The target was the MIP18 family-like domain-containing protein.

Target sequence: MISEKLILTALKHVLDPEIGINIVDLGLIYEVKVENGDVHIKMTMTTPGCPLHASISKGAEEAVKQLPGVDSVKVDLVWAPPWTPDRLSDWAKKQLGR

Starting binder sequence: NAIKDIVDEFEALILLVPILIARNKYKSPKLRRLARRLERAMRKFSKKFEKALKNGDLDEMKKIMDEFFDVYEEIEDEIEANQ

All structures and effects on binding described here were computed, and none has been tested by experiment.

## Mutant 1: Glu76

There was reason to expect that changing the binder's glutamate 76 to aspartate left binding neither stronger nor weaker. Glu76, in helix 3, lay against the target's Lys12 and formed a salt bridge with it. The shorter aspartate gave up the packing but kept the charge pair. The starting design remained the running best.

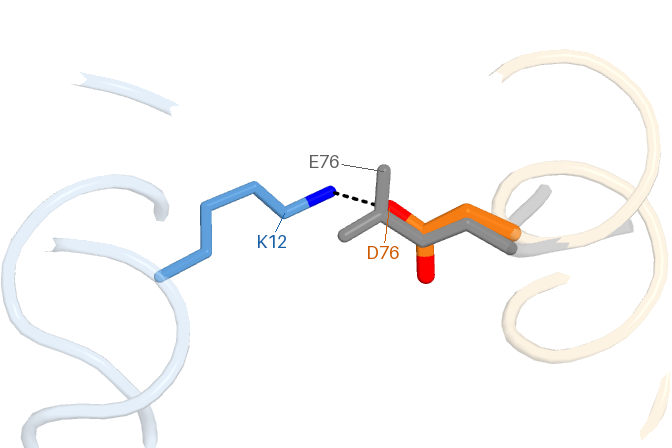
Glutamate 76 to aspartate beside target Lys12, with the old side chain in gray, the new one in orange and the target in blue. Only one of the repeated predictions is pictured each time, with dashes for its possible hydrogen bonds; some don't hold up in repeat predictions, and the text doesn't count them.

## Mutant 2: Leu13 and Leu16

Changing leucine 13 to alanine and leucine 16 to glutamate made for a far worse predicted binder. In helix 1, Leu13 had covered target Leu6, and Leu16 target Thr9 and Ala10. The mutant could not be placed reliably. Reduced nonpolar contact, a partly buried charge or both may have been responsible.

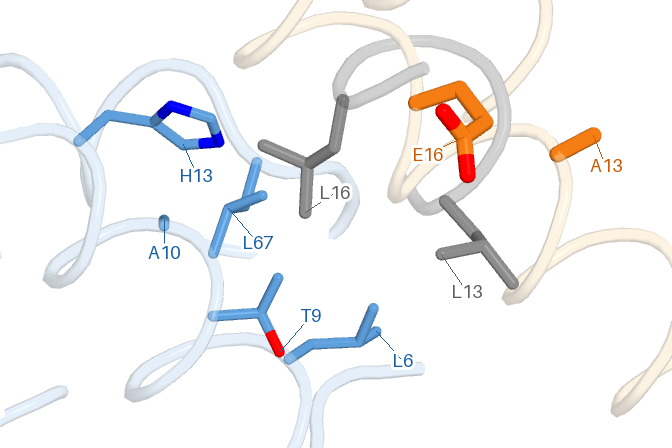
Leucine 13 to alanine and leucine 16 to glutamate near target Leu6, Thr9 and Ala10.

## Mutant 3: Ile19

In silico, changing isoleucine 19 to lysine raised affinity for the target. Both side chains reached from helix 1 to rest against target His13, so the contacts did not explain the gain. Lysine's flexible stem and polar tip may have suited these surroundings better. This mutant became the running best.

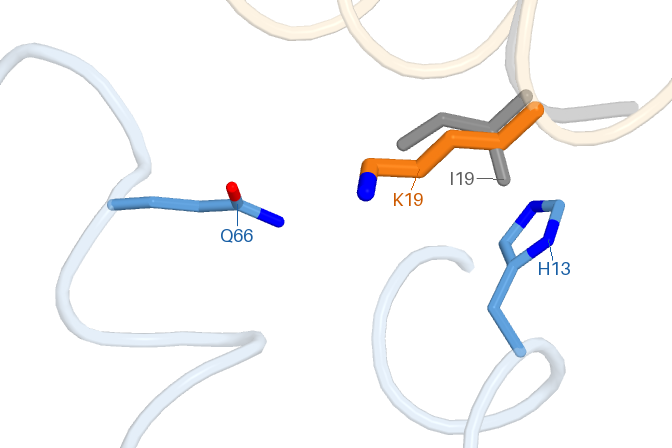
Isoleucine 19 to lysine near target His13 and Gln66.

## Mutant 4: Glu9 and Glu80

With glutamate 9 changed to asparagine and glutamate 80 to phenylalanine, the design ended up binding better in the model. In helix 1, Asn9 kept the hydrogen bonds to target Ser3 and added one to the backbone of target Met1. In helix 3, Phe80 stayed against target Trp91, shedding both a salt bridge to target Lys12 and a close approach to the like charge of target Asp25.

Either the new bond or the relief of repulsion could have outweighed the losses, which included binder Tyr72's hydrogen bond to target His13. Both changes were carried forward.

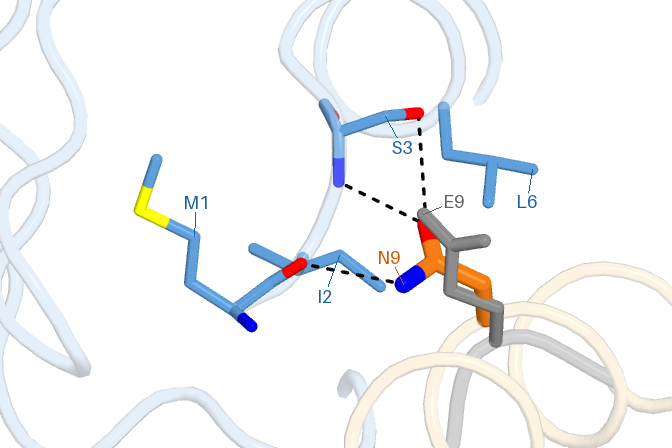
Glutamate 9 to asparagine near target Met1, Ile2, Ser3 and Leu6.

## Mutant 5: Met65, Phe80 and Gln83

Changing methionine 65 to phenylalanine, phenylalanine 80 to arginine and glutamine 83 to asparagine seemed to do little to predicted binding. Phe65 preserved a helix 3 contact with target Leu6, and Arg80 paired with target Asp25 while holding target Trp91. The binder's last residue grazed target Gln95 instead of Trp91. Despite the new salt bridge, the running best stood.

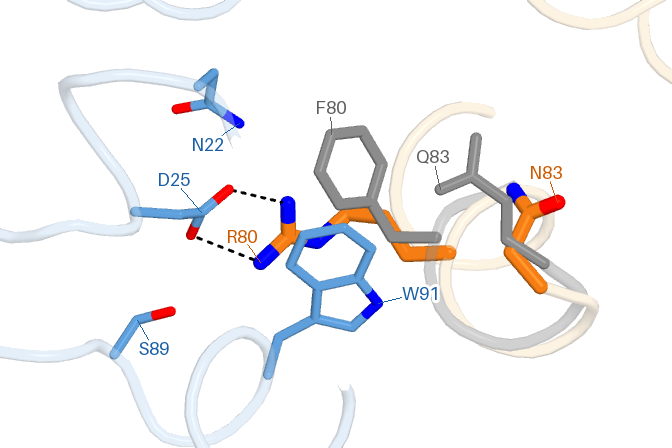
Phenylalanine 80 to arginine and glutamine 83 to asparagine near target Asp25 and Trp91.

## Mutant 6: Asn9, Leu20 and Phe69

For asparagine 9 to valine, leucine 20 to glycine and phenylalanine 69 to glutamate, the prediction was far weaker binding, with no dependable bound arrangement. Valine could not reproduce Asn9's side-chain hydrogen bonding, and glutamate replaced a helix 3 ring that had covered target Lys5 and Leu6. Leu20 had only brushed target His13, but glycine can loosen a helix. Any of these might have contributed.

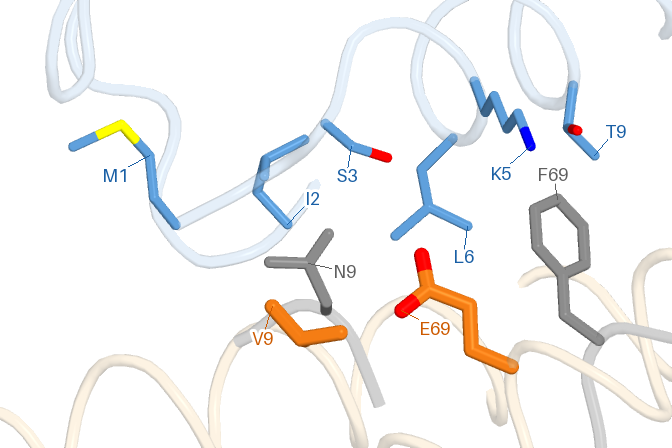
Asparagine 9 to valine and phenylalanine 69 to glutamate near target Met1, Ser3, Lys5 and Leu6.

## Mutant 7: Leu16, Arg23 and Glu76

There was reason to expect that changing leucine 16, arginine 23 and glutamate 76 each to tyrosine made binding much weaker. Leu16 had fitted against target Thr9 and Ala10, Arg23 in helix 1 had hydrogen-bonded to the target's His13 and Lys12 backbone, and Glu76 had paired with that lysine. No convincing complex emerged, perhaps because the bulky rings crowded the interface.

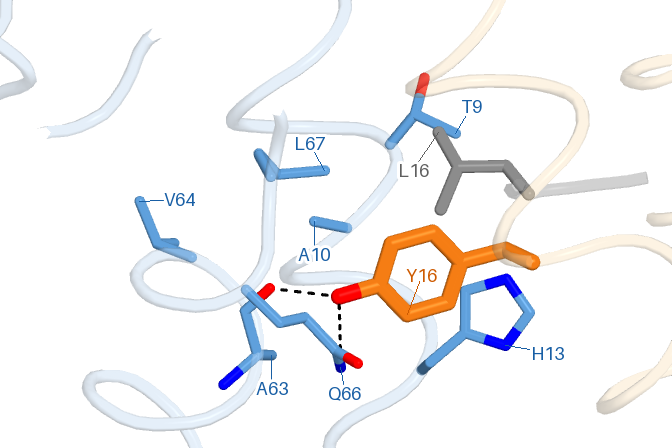
Leucine 16 to tyrosine near target Thr9, Ala10, His13 and Leu67.

## Mutant 8: Glu73

Against the target, changing glutamate 73 to aspartate made for a worse binder in the model. Glu73 had reached from helix 3 to form a salt bridge with target Lys5, whereas Asp73 made no lasting contact. The charge was unchanged, so the side chain was probably too short.

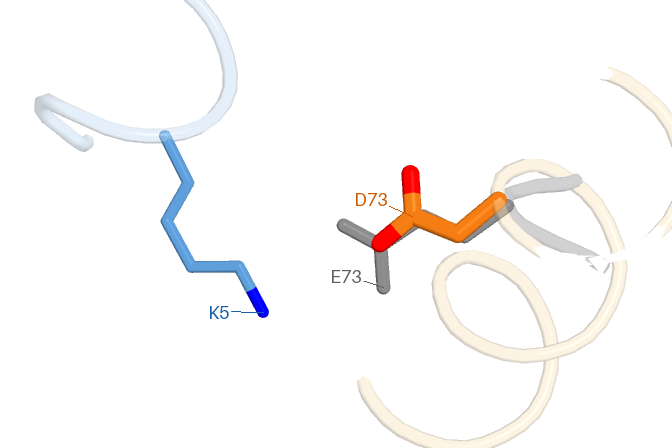
Glutamate 73 to aspartate beside target Lys5.

## Mutant 9: Asn9, Leu16 and Phe69

In silico, changing asparagine 9 to leucine, leucine 16 to proline and phenylalanine 69 to leucine lowered affinity sharply and left the binder's placement uncertain. The original residues had all engaged the target between Met1 and Ala10. Proline may have distorted helix 1, but its effect could not be separated from the loss of the amide and the aromatic ring.

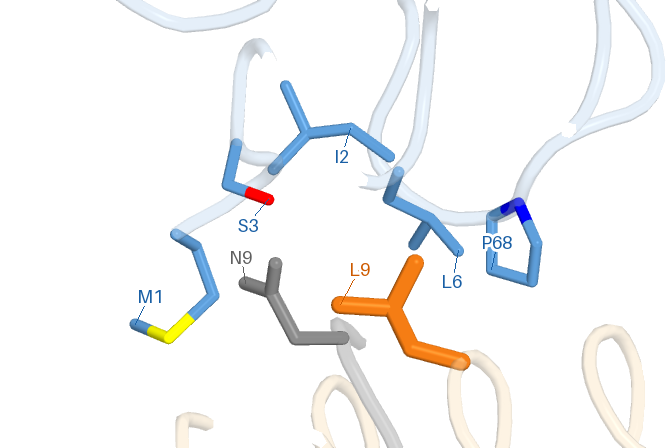
Asparagine 9 to leucine near target Met1, Ile2, Ser3 and Leu6.

## Mutant 10: Leu13, Glu73 and Gln83

As for leucine 13 to tyrosine, glutamate 73 to tyrosine and glutamine 83 to leucine, the design ended up with far worse predicted binding and no well-defined complex. Tyr13 may have been too large beside target Leu6, and Tyr73 lacked the charge to pair with target Lys5. Gln83, which had only skimmed target Trp91, had less to lose.

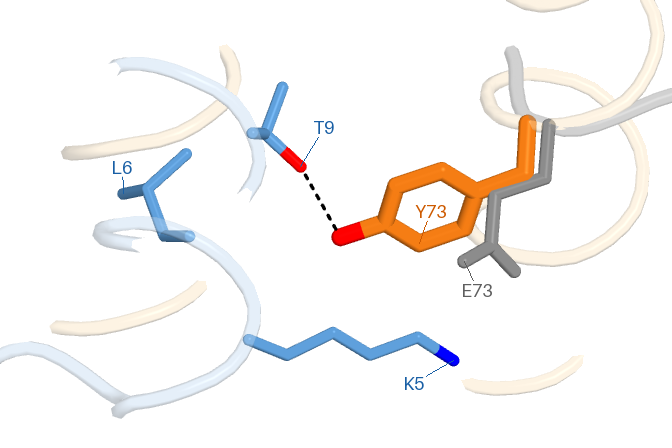
Glutamate 73 to tyrosine near target Lys5, Leu6 and Thr9.

## Mutant 11: Glu76

The change of glutamate 76 to leucine seemed to hurt predicted binding severely, and the mutant could not be positioned with confidence. Where aspartate had preserved the salt bridge to target Lys12, leucine offered that charge only a branched hydrocarbon. Either the missing pair or the nonpolar replacement could have mattered.

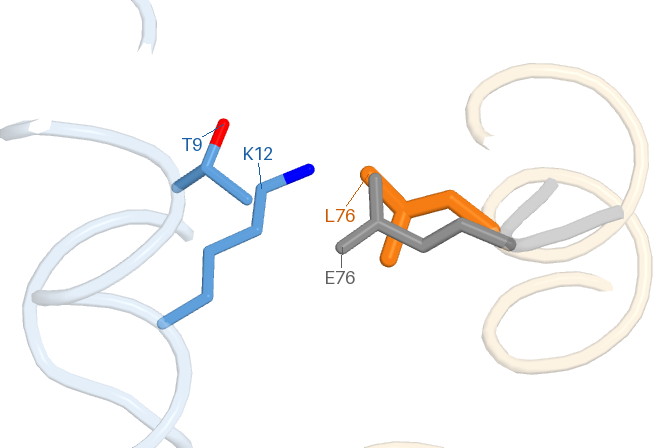
Glutamate 76 to leucine, overlaid on the running best's bound position, near target Thr9 and Lys12.

## Mutant 12: Leu15 and Gln83

For leucine 15 to isoleucine with glutamine 83 to asparagine, the upshot was weaker modeled binding. Position 15, in helix 1, shifted its contact from target Gln66 to Pro68, and binder Asp8 lost touch with target Gly69. Asn83 traded a glancing contact with target Trp91 for one with Gln95. Altered packing along helix 1 was a plausible cause, though neither change was tested alone.

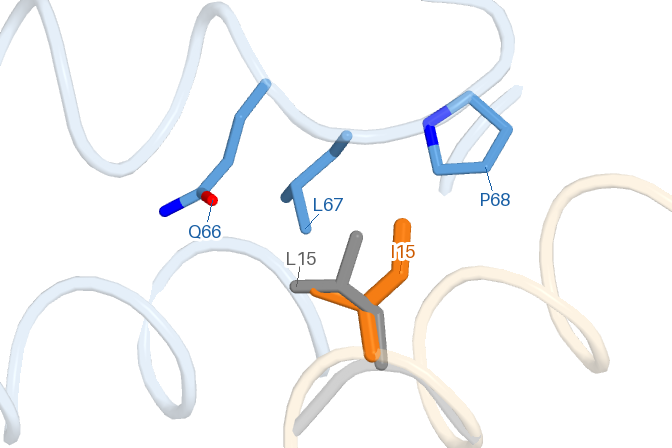
Leucine 15 to isoleucine near target Gln66, Leu67 and Pro68.

## Mutant 13: Asp5, Glu76 and Phe80

There was reason to expect that changing aspartate 5 to asparagine, glutamate 76 to lysine and phenylalanine 80 to tyrosine weakened binding greatly. Asn5, in helix 1, kept a hydrogen bond to the target's Met1 backbone, and Tyr80 added one to target Asp25. Lys76, however, faced the like charge of target Lys12, and binder Glu73 lost its bridge to target Lys5. The charge reversal was the likeliest cause.

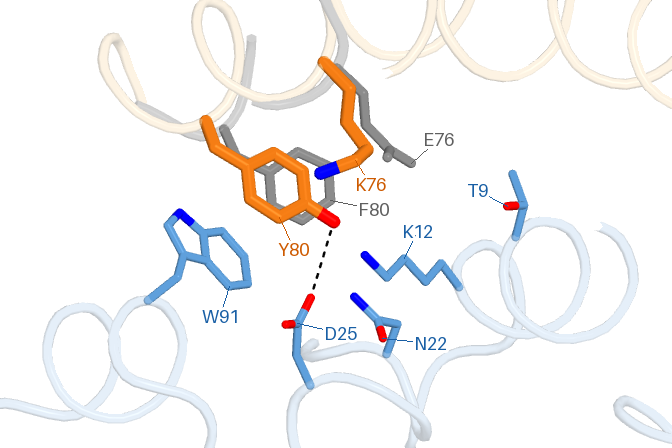
Glutamate 76 to lysine and phenylalanine 80 to tyrosine near target Lys12, Asp25 and Trp91.

## Mutant 14: Leu15 and Phe80

Changing leucine 15 to phenylalanine and phenylalanine 80 to tryptophan made for a poorer predicted binder. Phe15 spread from target Gln66 onto Leu67 and Pro68, while binder Asp8 lost contact with that proline. Trp80 reached target Asn22 but gave up the backbone hydrogen bond to target Trp91. The larger rings may have displaced better interactions than they supplied.

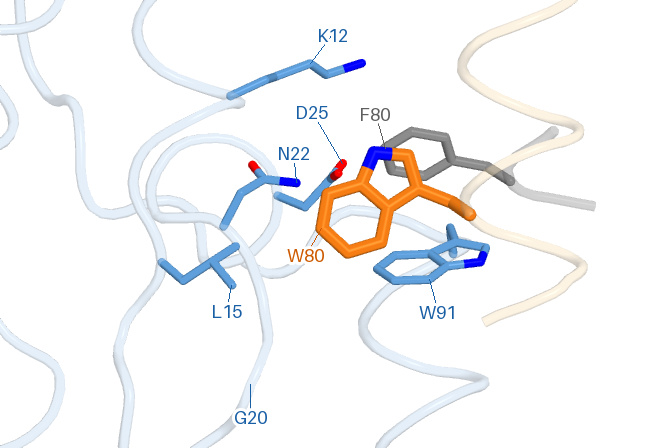
Phenylalanine 80 to tryptophan near target Asn22, Asp25 and Trp91.

## Mutant 15: Ala12 and Lys19

In silico, changing alanine 12 to lysine and lysine 19 to arginine lowered affinity steeply, leaving no trustworthy bound structure. Ala12, in helix 1, had lightly touched target Ile2, Leu6, Leu67 and Pro68, a nonpolar hollow probably ill suited to a long, charged side chain. Arginine opposite target His13 was the milder substitution, but its share was unknown.

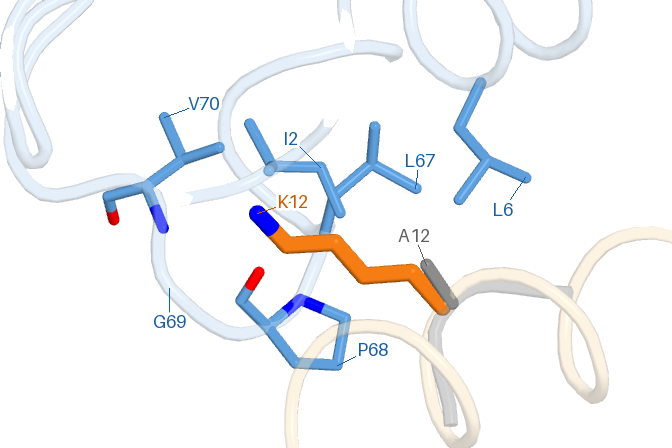
Alanine 12 to lysine, overlaid on the running best's bound position, near target Ile2, Leu6, Leu67 and Pro68.

## Mutant 16: Leu16 and Leu20

With leucine 16 changed to isoleucine and leucine 20 to methionine, the design ended up binding worse in the model. Ile16 added contacts with target His13 and Leu67, and Met20 settled more fully against that histidine. Meanwhile, binder Glu73 parted from target Lys5. The extra packing on helix 1 may have come at the expense of helix 3.

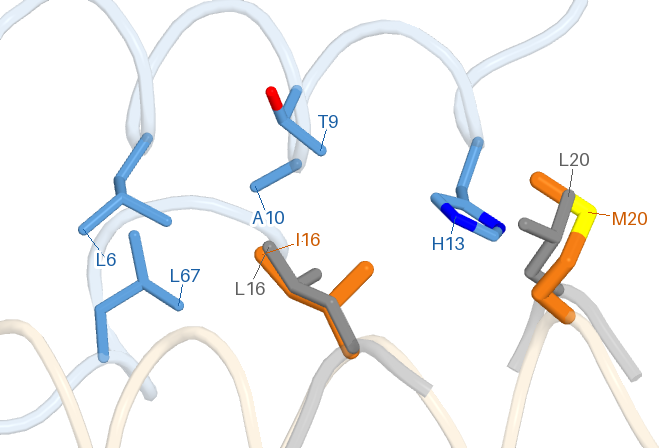
Leucine 16 to isoleucine and leucine 20 to methionine near target Thr9, Ala10, His13 and Leu67.

## Mutant 17: Arg32 and Met65

Changing arginine 32 to glycine and methionine 65 to phenylalanine seemed to make little difference to computed binding. Position 32, in helix 2, had no persistent contact with the target in either form, and both nonpolar side chains at position 65 met target Leu6. Neither change was kept.

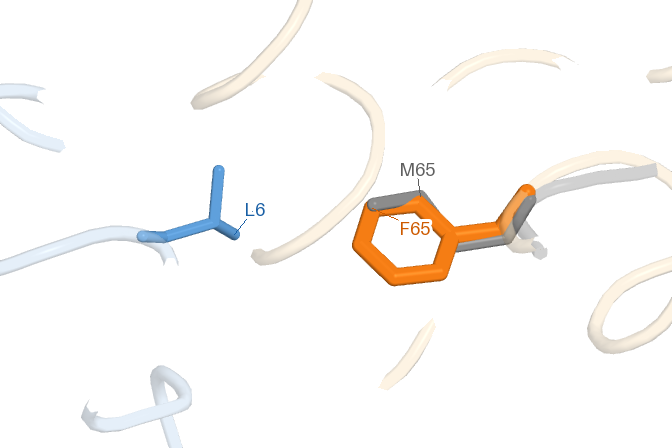
Methionine 65 to phenylalanine beside target Leu6.

## Mutant 18: Asp8 and Glu76

For aspartate 8 to threonine with glutamate 76 to serine, the predicted result was binding about as strong as before. Thr8, in helix 1, held target Pro68 but released Gly69. The salt bridges to target Lys12 and Lys5 both disappeared, while binder Ala12 gained packing with target Leu6 and Pro68, and binder Leu16 with target Leu67.

That packing may have compensated. The result also suggested that leucine's penalty at position 76 involved more than a missing charge pair. The running best was retained.

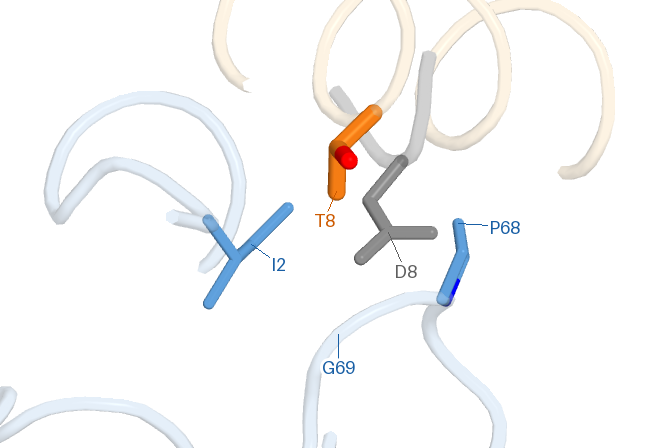
Aspartate 8 to threonine near target Ile2, Pro68 and Gly69.

## Mutant 19: Pro18, Phe69 and Phe80

There was reason to expect that changing proline 18 to lysine, phenylalanine 69 to tryptophan and phenylalanine 80 to arginine made binding stronger. Trp69 covered target Thr9 as well as Lys5 and Leu6. Arg80 kept hold of target Trp91 and paired with target Asp25, although it approached the positive charge of target Lys12. Position 18 made no stable contact, but removing proline may have steadied helix 1, where Ala12 and Leu16 both gained packing against target Leu6.

Arg80 had brought no net gain with different partners in mutant 5, and no single change could be credited here. All three were carried forward.

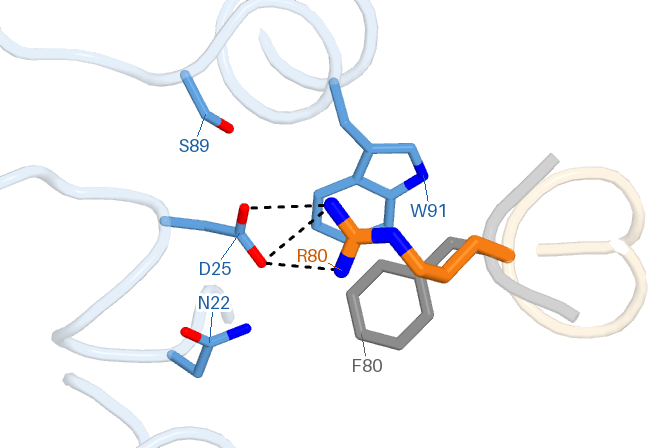
Phenylalanine 80 to arginine near target Asn22, Asp25, Ser89 and Trp91.

## The resulting design

Mutant 19 was the best design overall, carrying Asn9, Lys18, Lys19, Trp69 and Arg80. It was predicted to bind far better than the starting design, and its interface was modeled with confidence.

Final binder sequence: NAIKDIVDNFEALILLVKKLIARNKYKSPKLRRLARRLERAMRKFSKKFEKALKNGDLDEMKKIMDEFWDVYEEIEDEIRANQ

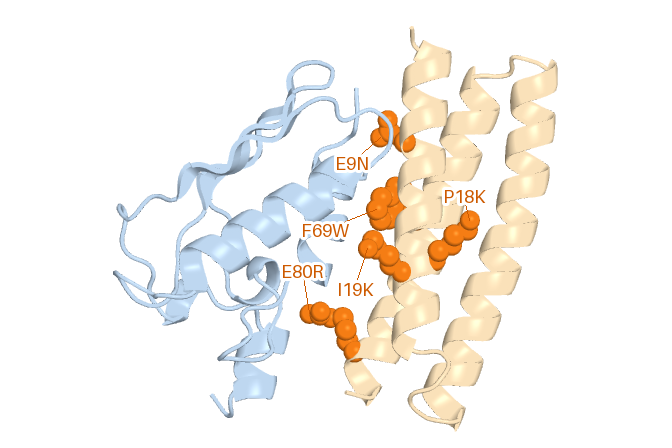
The final complex, with the target in pale blue, the binder in pale orange and the side chains that differ from the start as orange spheres.

The predictions favored a closely fitted nonpolar center, built from binder helices 1 and 3, over the target's Leu6, Thr9, Ala10, Leu67 and Pro68. The binder supplied a small residue at 12, leucines at 13 and 16, and aromatic rings at 69 and 72.

Around this center they favored matched polar groups. Binder Asp5 and Asn9 hydrogen-bonded to the target's N-terminal backbone, Lys19 lay against target His13 and bonded to target Gln66, and Arg23 bonded to the same histidine. Along helix 3, the preferred residues were glutamate at 73 to reach target Lys5, either acid at 76 for target Lys12, and phenylalanine or arginine at 80 against target Trp91. Serine at 76 was also tolerated in one combination.

The predictions argued most directly against leucine at binder position 76 and a shortened acid at 73. With less certainty, because the changes came in groups, they disfavored charges at 12, 16 or 69, lysine at 76, proline at 16, and large rings at 13, 15 or 16. Added contact alone was a poor guide to predicted affinity when it came at the cost of existing interactions.